The target is MutT from Micromonosporaceae, an 8-oxo-dGTP pyrophosphatase of the NUDIX family.

Target sequence: MFAPPTVTEETRHLTASVVVIDPHAVRVLLVHHNATGRLMFPGGHVDPNEAPHEAALRELREETGLTADLYPSGPVVVLPGMRVLPVPWLVAEIPAPAKPDRGPGRPAEPAHSHLDALYLATGDSRRVPVALESEVATAQWVRLLDLDTLPVRAEVPELAWAAFDAVTVGAGVAR

The site combines helical residues, including L145, E158, W161, F164, D165 and T168, with V26 on a strand and H24 and D148 in loops. The binder is a nanobody, numbered sequentially along its chain.

Starting sequence: QVQLQESGGGLVQAGGSLRLSCAASGNISSFPDMGWYRQAPGKEREFVAAILRGDRLEYADSVKGRFTISRDNAKNTVYLQMNSLKPEDTAVYYCASLSSGYWGQGTQVTVSS

The two are predicted to dock like this:
């Protein structure tokens, strides 16, 4: 056998995040994580026995103090005998870098990835976000027009504008 | 694929006017949210004006009352009317399709004092 080792347990972590758009103010809700130094969408790991959409909404509350209404992303179906859960707008695999050995008590950790379920939601930017998890992490409504001038994660401008388009086209399409 | 072509730039004296045009190829749905940005030598690109779906207009504070953005859907064209031009308006002006991330090549505007 010369094939590289297969992926073992815990090299892929299930995460969930949410793009919260205020379509009337043309703003998106972002959080600042000190470790990255960049603005990004709220989100985090999915807890045991938690559905991904529940994790996305929980992380939204924990990181910003706000709630939001999930926007439908997939087909609307009613199926007998089952509870249909909200469909992610996008699912992506995101690399998480290995941590080097940082001395005693801080051993090296292997590289892994996040299987991220990204949800789409609407919210009201008049509500002021407050980070509940950490005072060093900030949360803020950012104008979509300013995204190309701020230190955001690389995917944020494209995804925020796509989310705005999805929420406004789906809501505003003439009948 | 959308292609954006700016035109109408040039040299103008302070206090003068110019109208920039941005012609878009492709269908009208690639045109719902359009904006103008500018970049002066040695400076970062900055927002100037946008026309969003529903004809919502947004302007940078530095140009409010002097610049007007508009569009002609039949021609797939967005305009920037620039009045009362100042030397600090000198820059390359870029048209952008905001929701799709396409940018034009830019048109030079030079305002002489």
């Amino acid at each position: 056998m010369f094939a590289p080792p297969t992926v073992t347990e815990e090299t892929r972590h299930l995460t969930a995040s949410v793009v919260v758009i205020d379509p009337h103010a043309v703003r998106v809700l972002l959080v600042h994580h000190n470790a990255t130094g960049r603005l990004m969408f709220p989100g985090g790991h999915v807890d045991p026995n938690e559905a991904p959409h529940e994790a996305a909404l929980r992380e939204l509350r924990e990181e910003t103090g706000l709630t939001a209404d999930l926007y439908p992303s997939g087909p609307v179906v009613v199926l007998p005998g089952m509870r249909v859960l909200p469909v992610p707008w996008l699912v992506a695999e995101i690399p998480a870098p290995a941590k080097p050995d940082r001395g005693p008590g801080r051993p090296a950790e292997p590289a892994h990835s996040h299987l991220d379920a990204l949800y789409l939601a609407t919210g009201d930017s008049r509500r002021v976000p407050v980070a509940l998890e950490s005072e060093v992490a900030t949360a803020q409504w950012v104008r979509l027009l300013d995204l190309d001038t701020l230190p955001v994660r690389a995917e944020v401008p494209e995804l925020a504008w796509a989310a705005f388009d999805a929420v406004t086209v789906g809501a505003g399409v003439a009948r | 694929q959308v292609q954006l072509q700016e035109s109408g730039g040039g040299l103008v004296q302070a206090g003068g006017s110019l109208r920039l045009s941005c012609a878009a190829s492709g269908n009208i749905s690639s045109f719902p949210d359009m904006g103008w940005y500018r970049q002066a030598p040695g400076k970062e690109r900055e927002f100037v004006a946008a026309i969003l779906r529903g004809d919502r207009l947004e302007y940078a504070d530095s140009v409010k009352g002097r610049f007007t953005i508009s569009r002609d859907n039949a021609k797939n064209t967005v305009y920037l009317q620039m009045n009362s031009l100042k030397p600090e308006d000198t820059a390359v002006y870029y048209c952008a399709s905001l929701s799709s991330g396409y940018w034009g090549q830019g048109t030079q505007v030079t305002v002489s004092s």

Nothing here has been made or assayed, so all structures and outcomes are computed. Each variant is built on the running best, initially the starting design, and compared with it.

L98F changes a binder CDR3 leucine that rests against the target's W161. Predicted engagement wanes. The variant has no reliable modelled pose, but a rigid ring may fit beside the tryptophan less well than leucine does.

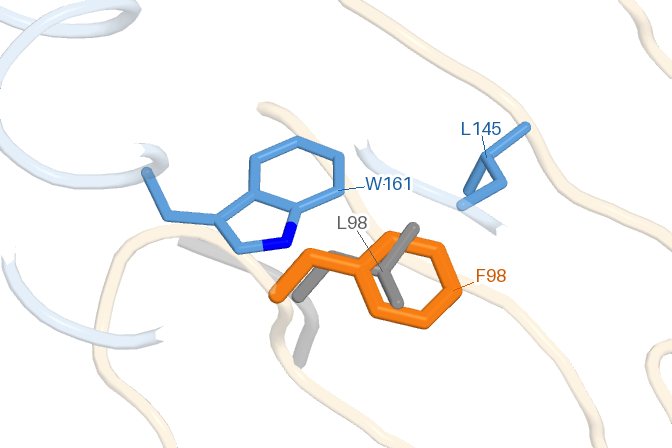
L98F near the target's L145 and W161, with the old side chain gray, the new one orange and target residues blue. Throughout, dashed lines are the polar contacts of just the one model drawn; some don't hold up in repeat predictions, and the text doesn't count them.

D33N and R53Y come together. Binder D33, in CDR1, touches W161, while R53, in CDR2, lies against F164, forms a salt bridge with D165 and hydrogen-bonds to T168. The predicted outcome is a large improvement, and both are carried forward. N33 touches W161 and F164 and hydrogen-bonds to D165, as binder S99 now does too. Y53 lies against T168 and V169. Replacing an acid near D165 with a neutral hydrogen-bond donor plausibly helps, though neither mutation is isolated.

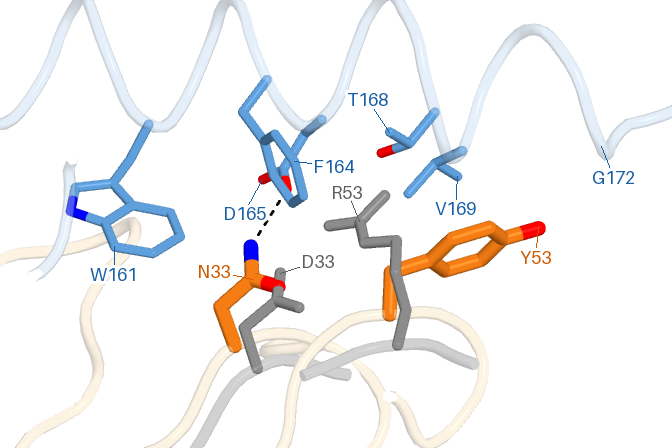
D33N and R53Y near the target's W161, F164, D165, T168 and V169.

A50Y alters a CDR2 alanine that touches the target's L145. Swapped into the running best, it severely impairs predicted binding. No dependable pose emerges, and there may be too little room for a ring.

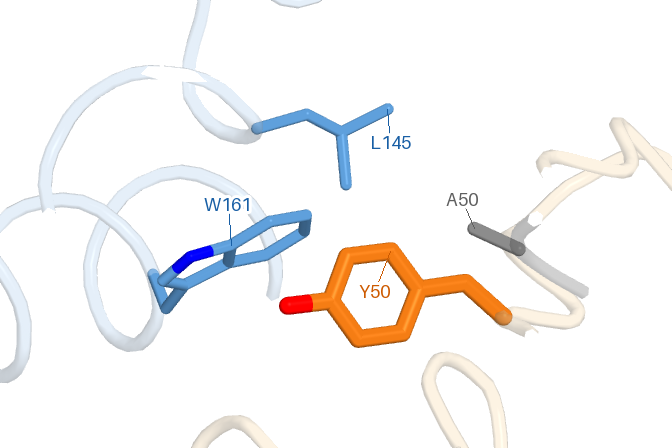
A50Y beside the target's L145 and W161.

N33R replaces the asparagine that contacts the target's W161, F164 and D165. Predicted affinity decreases. Arginine forms salt bridges with E158 and D165, but binder L52 loses V26, Y53 loses T168 and S99 loses its hydrogen bond. Despite some new contacts, accommodating the long side chain seems to cost more than its charge earns.

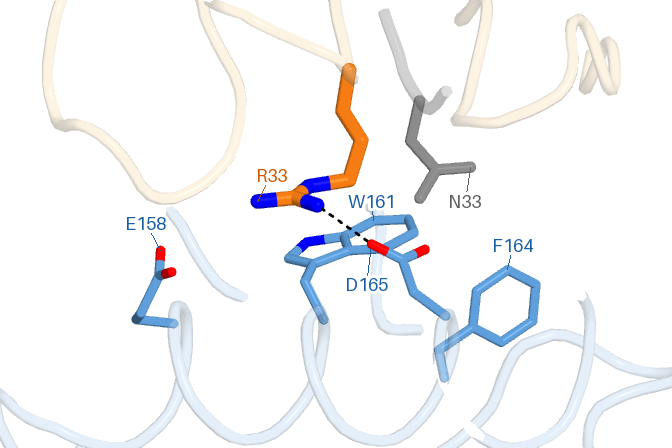
N33R among the target's E158, W161, F164 and D165.

L52Y changes a CDR2 leucine nestled against the target's V26 and W161. The variant is predicted to engage far less strongly than the running best. Its placement is uncertain, but tyrosine may be too bulky for this hydrophobic spot.

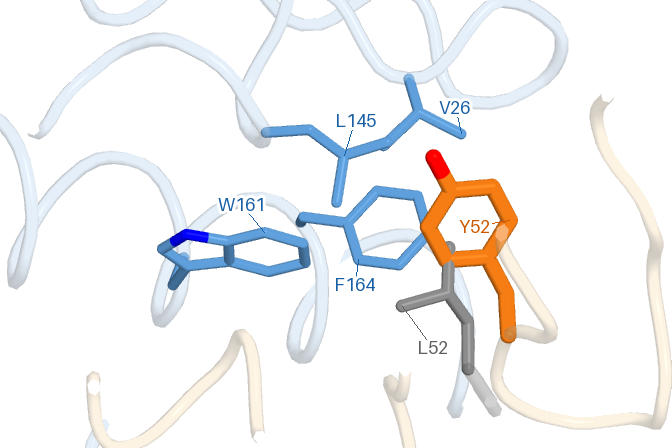
L52Y near the target's V26, L145, W161 and F164.

R56A is paired with L98M. Binder R56, in CDR2, hydrogen-bonds to the backbone of H24 and touches V26, while L98 meets W161. The short version: much worse predicted binding. No trustworthy pose is found. Alanine cannot make the arginine's hydrogen bond and methionine is more flexible than leucine, so either could contribute.

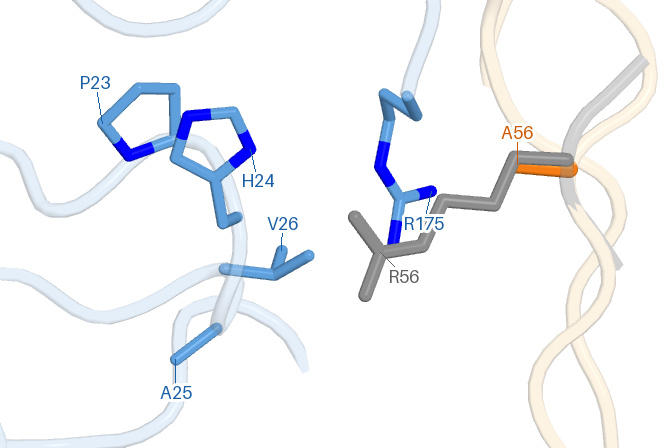
R56A beside the target's P23, H24, A25 and V26.

S99W replaces a CDR3 serine that hydrogen-bonds to the target's D165. Predicted engagement drops sharply. The model settles on no clear arrangement, and the large indole may crowd the helix where a small hydroxyl fits.

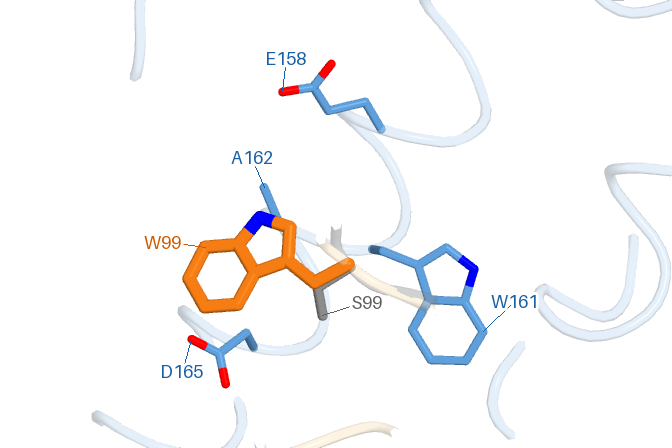
S99W near the target's E158, W161, A162 and D165.

Y53T changes the binder tyrosine lying against T168 and V169. The predicted outcome is an improvement, and this becomes the running best. Threonine touches T168 and hydrogen-bonds to D165. Binder L52 gains F164 and S99 gains W161, while N33 loses F164 and S99 loses D165. A compact polar side chain may let the loop sit more comfortably against the helix.

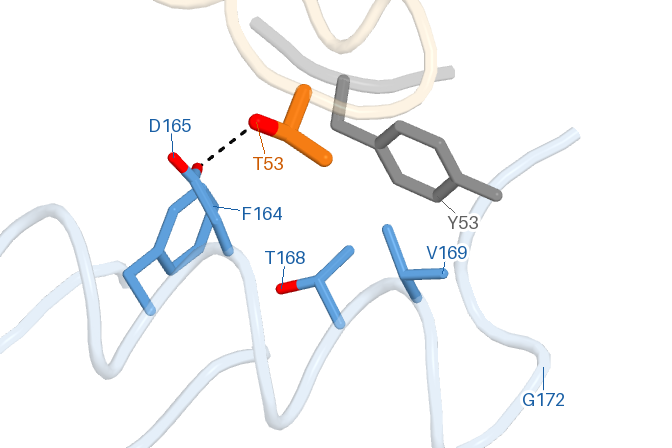
Y53T near the target's F164, D165, T168 and V169.

N33W replaces the asparagine that now touches W161 and hydrogen-bonds to D165 on the target. The change greatly weakens predicted binding. No convincing pose results. As with arginine, size is a likely problem.

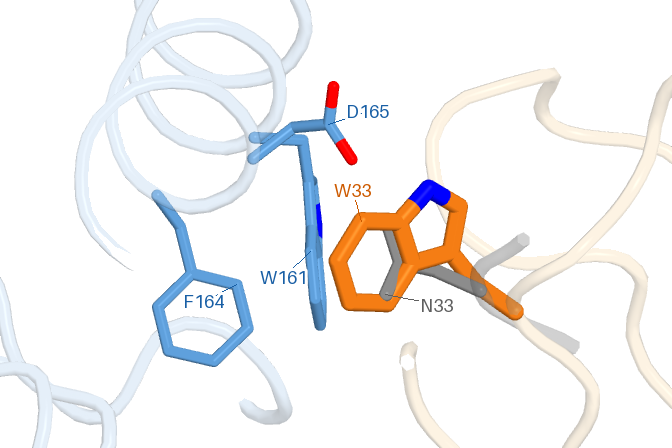
N33W beside the target's W161, F164 and D165.

R56Y changes the binder arginine that hydrogen-bonds to the backbone of P23 and H24 and leans on H24 and V26. Computed affinity falls far below the running best. Tyrosine touches only the target's R175. Arginine's reach and multiple donors probably suit the loop's backbone carbonyls in a way tyrosine cannot match.

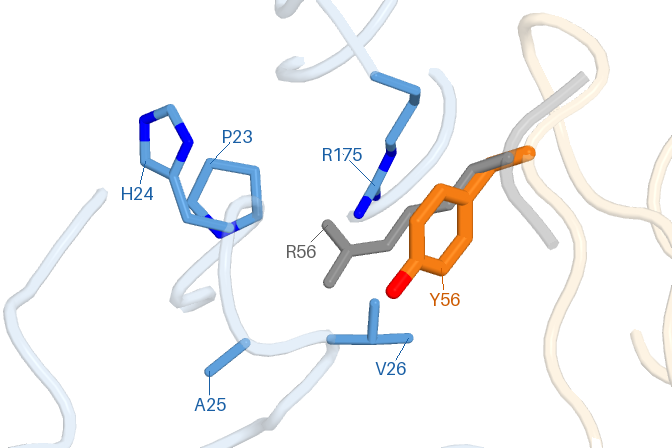
R56Y with the target's P23, H24, V26 and R175.

T53N comes with E58Q. Binder T53 contacts D165 and T168, and E58, in CDR2, lies against L145. The variant is expected to engage much less strongly. N53 touches F164 and hydrogen-bonds to T168 instead of D165, Q58 keeps L145, and S99 loses W161. The shift away from D165 may matter, but the two effects cannot be separated.

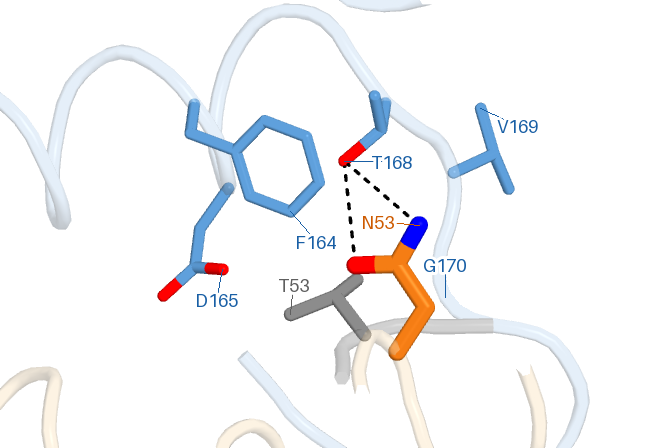
T53N near the target's F164, D165, T168 and V169.

E58F, on its own, replaces that binder glutamate beside L145. In short, binding is predicted to be worse. Phenylalanine still touches L145. Elsewhere, binder Y37, A50 and S99 gain contacts, while R45 loses a salt bridge with D148, L52 loses F164 and T53 loses its hydrogen bond. These mixed shifts offer no clear explanation.

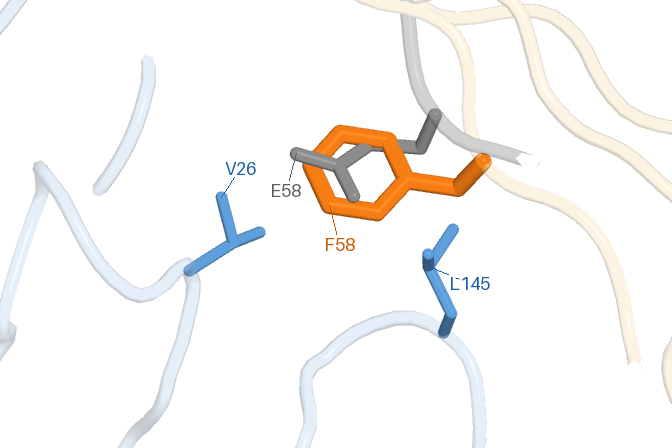
E58F beside the target's V26 and L145.

T53Q and E58M revisit the threonine at the target's D165 and T168 and the glutamate at L145. Modelled engagement weakens greatly. Q53 hydrogen-bonds to T168 and touches V169, M58 reaches V26 as well as L145, and S99 again loses W161. Both paired variants give up the contact between position 53 and D165, but both also remove the charge at 58, leaving the cause open.

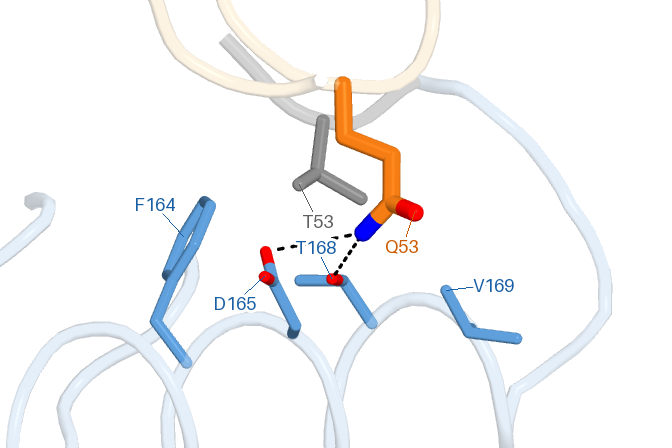
T53Q near the target's F164, D165, T168 and V169.

L98Y places tyrosine where the binder's leucine meets W161. The predicted outcome is a large loss. The ring touches both L145 and W161, but binder R45 loses its salt bridge and S99 loses W161. Together with L98F, this suggests that an aromatic ring here disturbs the surrounding fit.

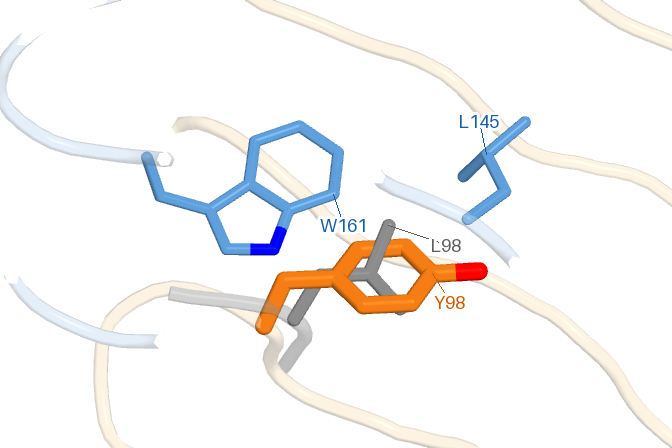
L98Y with the target's L145 and W161.

N33L exchanges the asparagine at the target's W161 and D165 for a similarly sized hydrophobic residue. It strongly impairs predicted binding. Leucine keeps W161 but cannot hydrogen-bond to D165, and binder T53 loses its packing against that aspartate. Position 33 therefore seems to need polarity as well as modest size.

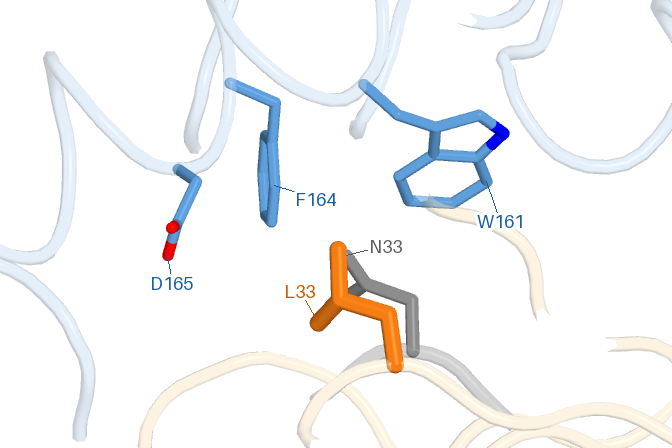
N33L beside the target's W161, F164 and D165.

S99D changes the binder serine, which at this stage touches W161. Predicted affinity decreases steeply. The pose is unresolved, but a new carboxylate could be repelled by the target's nearby D165.

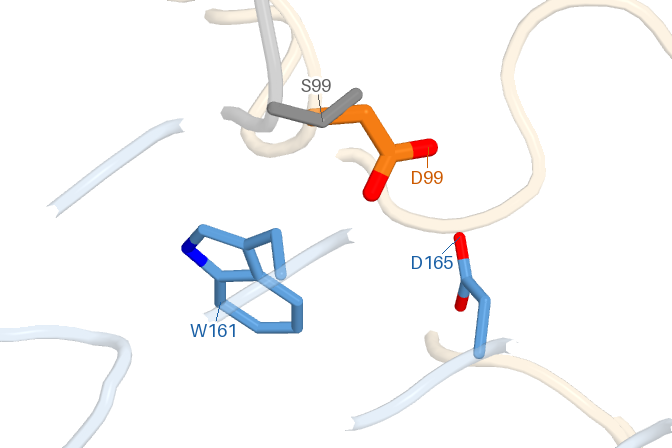
S99D near the target's W161 and D165.

G101R adds a side chain at a CDR3 glycine with no steady target contact. The variant is predicted to engage more strongly, and it becomes the running best. R101 forms a salt bridge with D148, which binder R45 relinquishes, and lies against E158. The other contact shifts match those seen with E58F, which fared worse, so the gain probably comes from the arginine reaching this acidic patch.

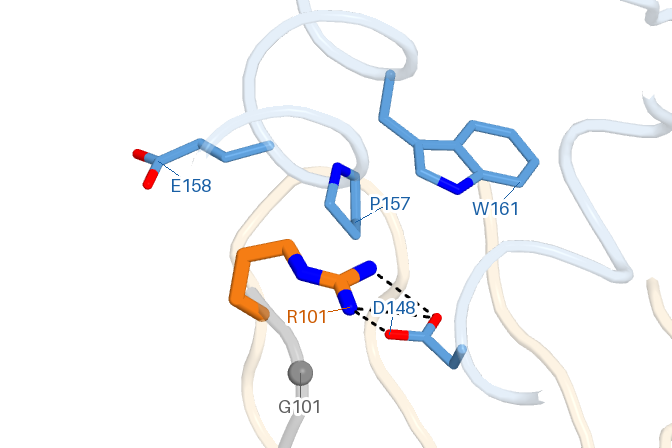
G101R among the target's D148, P157, E158 and W161.

L52A shortens the binder leucine that touches V26 and W161. The short version: binding is predicted to be far weaker, so the leucine stays. No pose can be assigned with confidence, but alanine probably leaves a gap where tyrosine was too large.

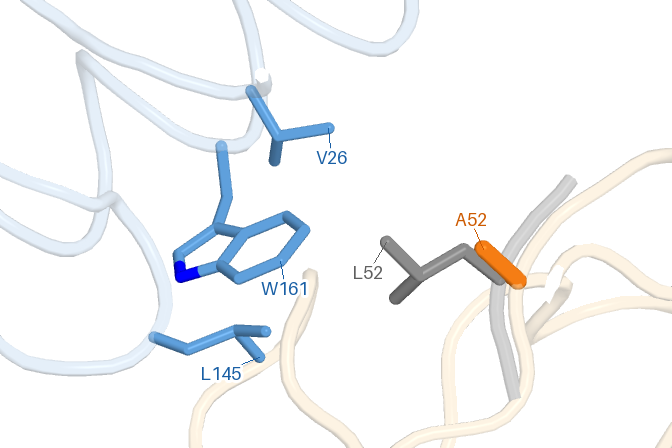
L52A laid onto the earlier design's pose, near the target's V26, L145 and W161.

The best design overall carries D33N, R53T (by way of tyrosine) and G101R. It is predicted to bind far better than the start, and its interface is modelled with confidence.

Final sequence: QVQLQESGGGLVQAGGSLRLSCAASGNISSFPNMGWYRQAPGKEREFVAAILTGDRLEYADSVKGRFTISRDNAKNTVYLQMNSLKPEDTAVYYCASLSSRYWGQGTQVTVSS

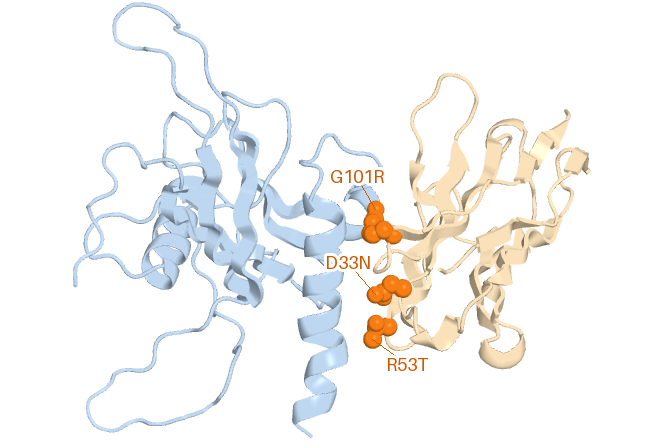
The final complex, with the target pale blue, the binder pale orange and side chains that differ from the start as orange spheres.

The predictions favor a close fit to the target's hydrophobic residues. Binder L52 and L98 meet W161, with L52 also touching V26. F47, A50 and E58 surround L145, whose backbone hydrogen-bonds to Y37. Leucine is preferred at 52 and 98, alanine at 50 and glutamate at 58.

Near the target's D165, they favor small, neutral hydrogen-bond donors: asparagine at 33 and serine at 99. Threonine does best at 53, although it holds no steady contact in the final model. Arginine suits position 56, where it reaches the H24 backbone, and position 101, where it meets D148 and E158.

The changes to avoid are aromatic rings at 33, 50, 52, 56, 58, 98 or 99, a shortened side chain at 52, a long or purely hydrophobic one at 33, and negative charge next to D165. An added contact, even a salt bridge, appears to help only when the rest of the interface can accommodate it.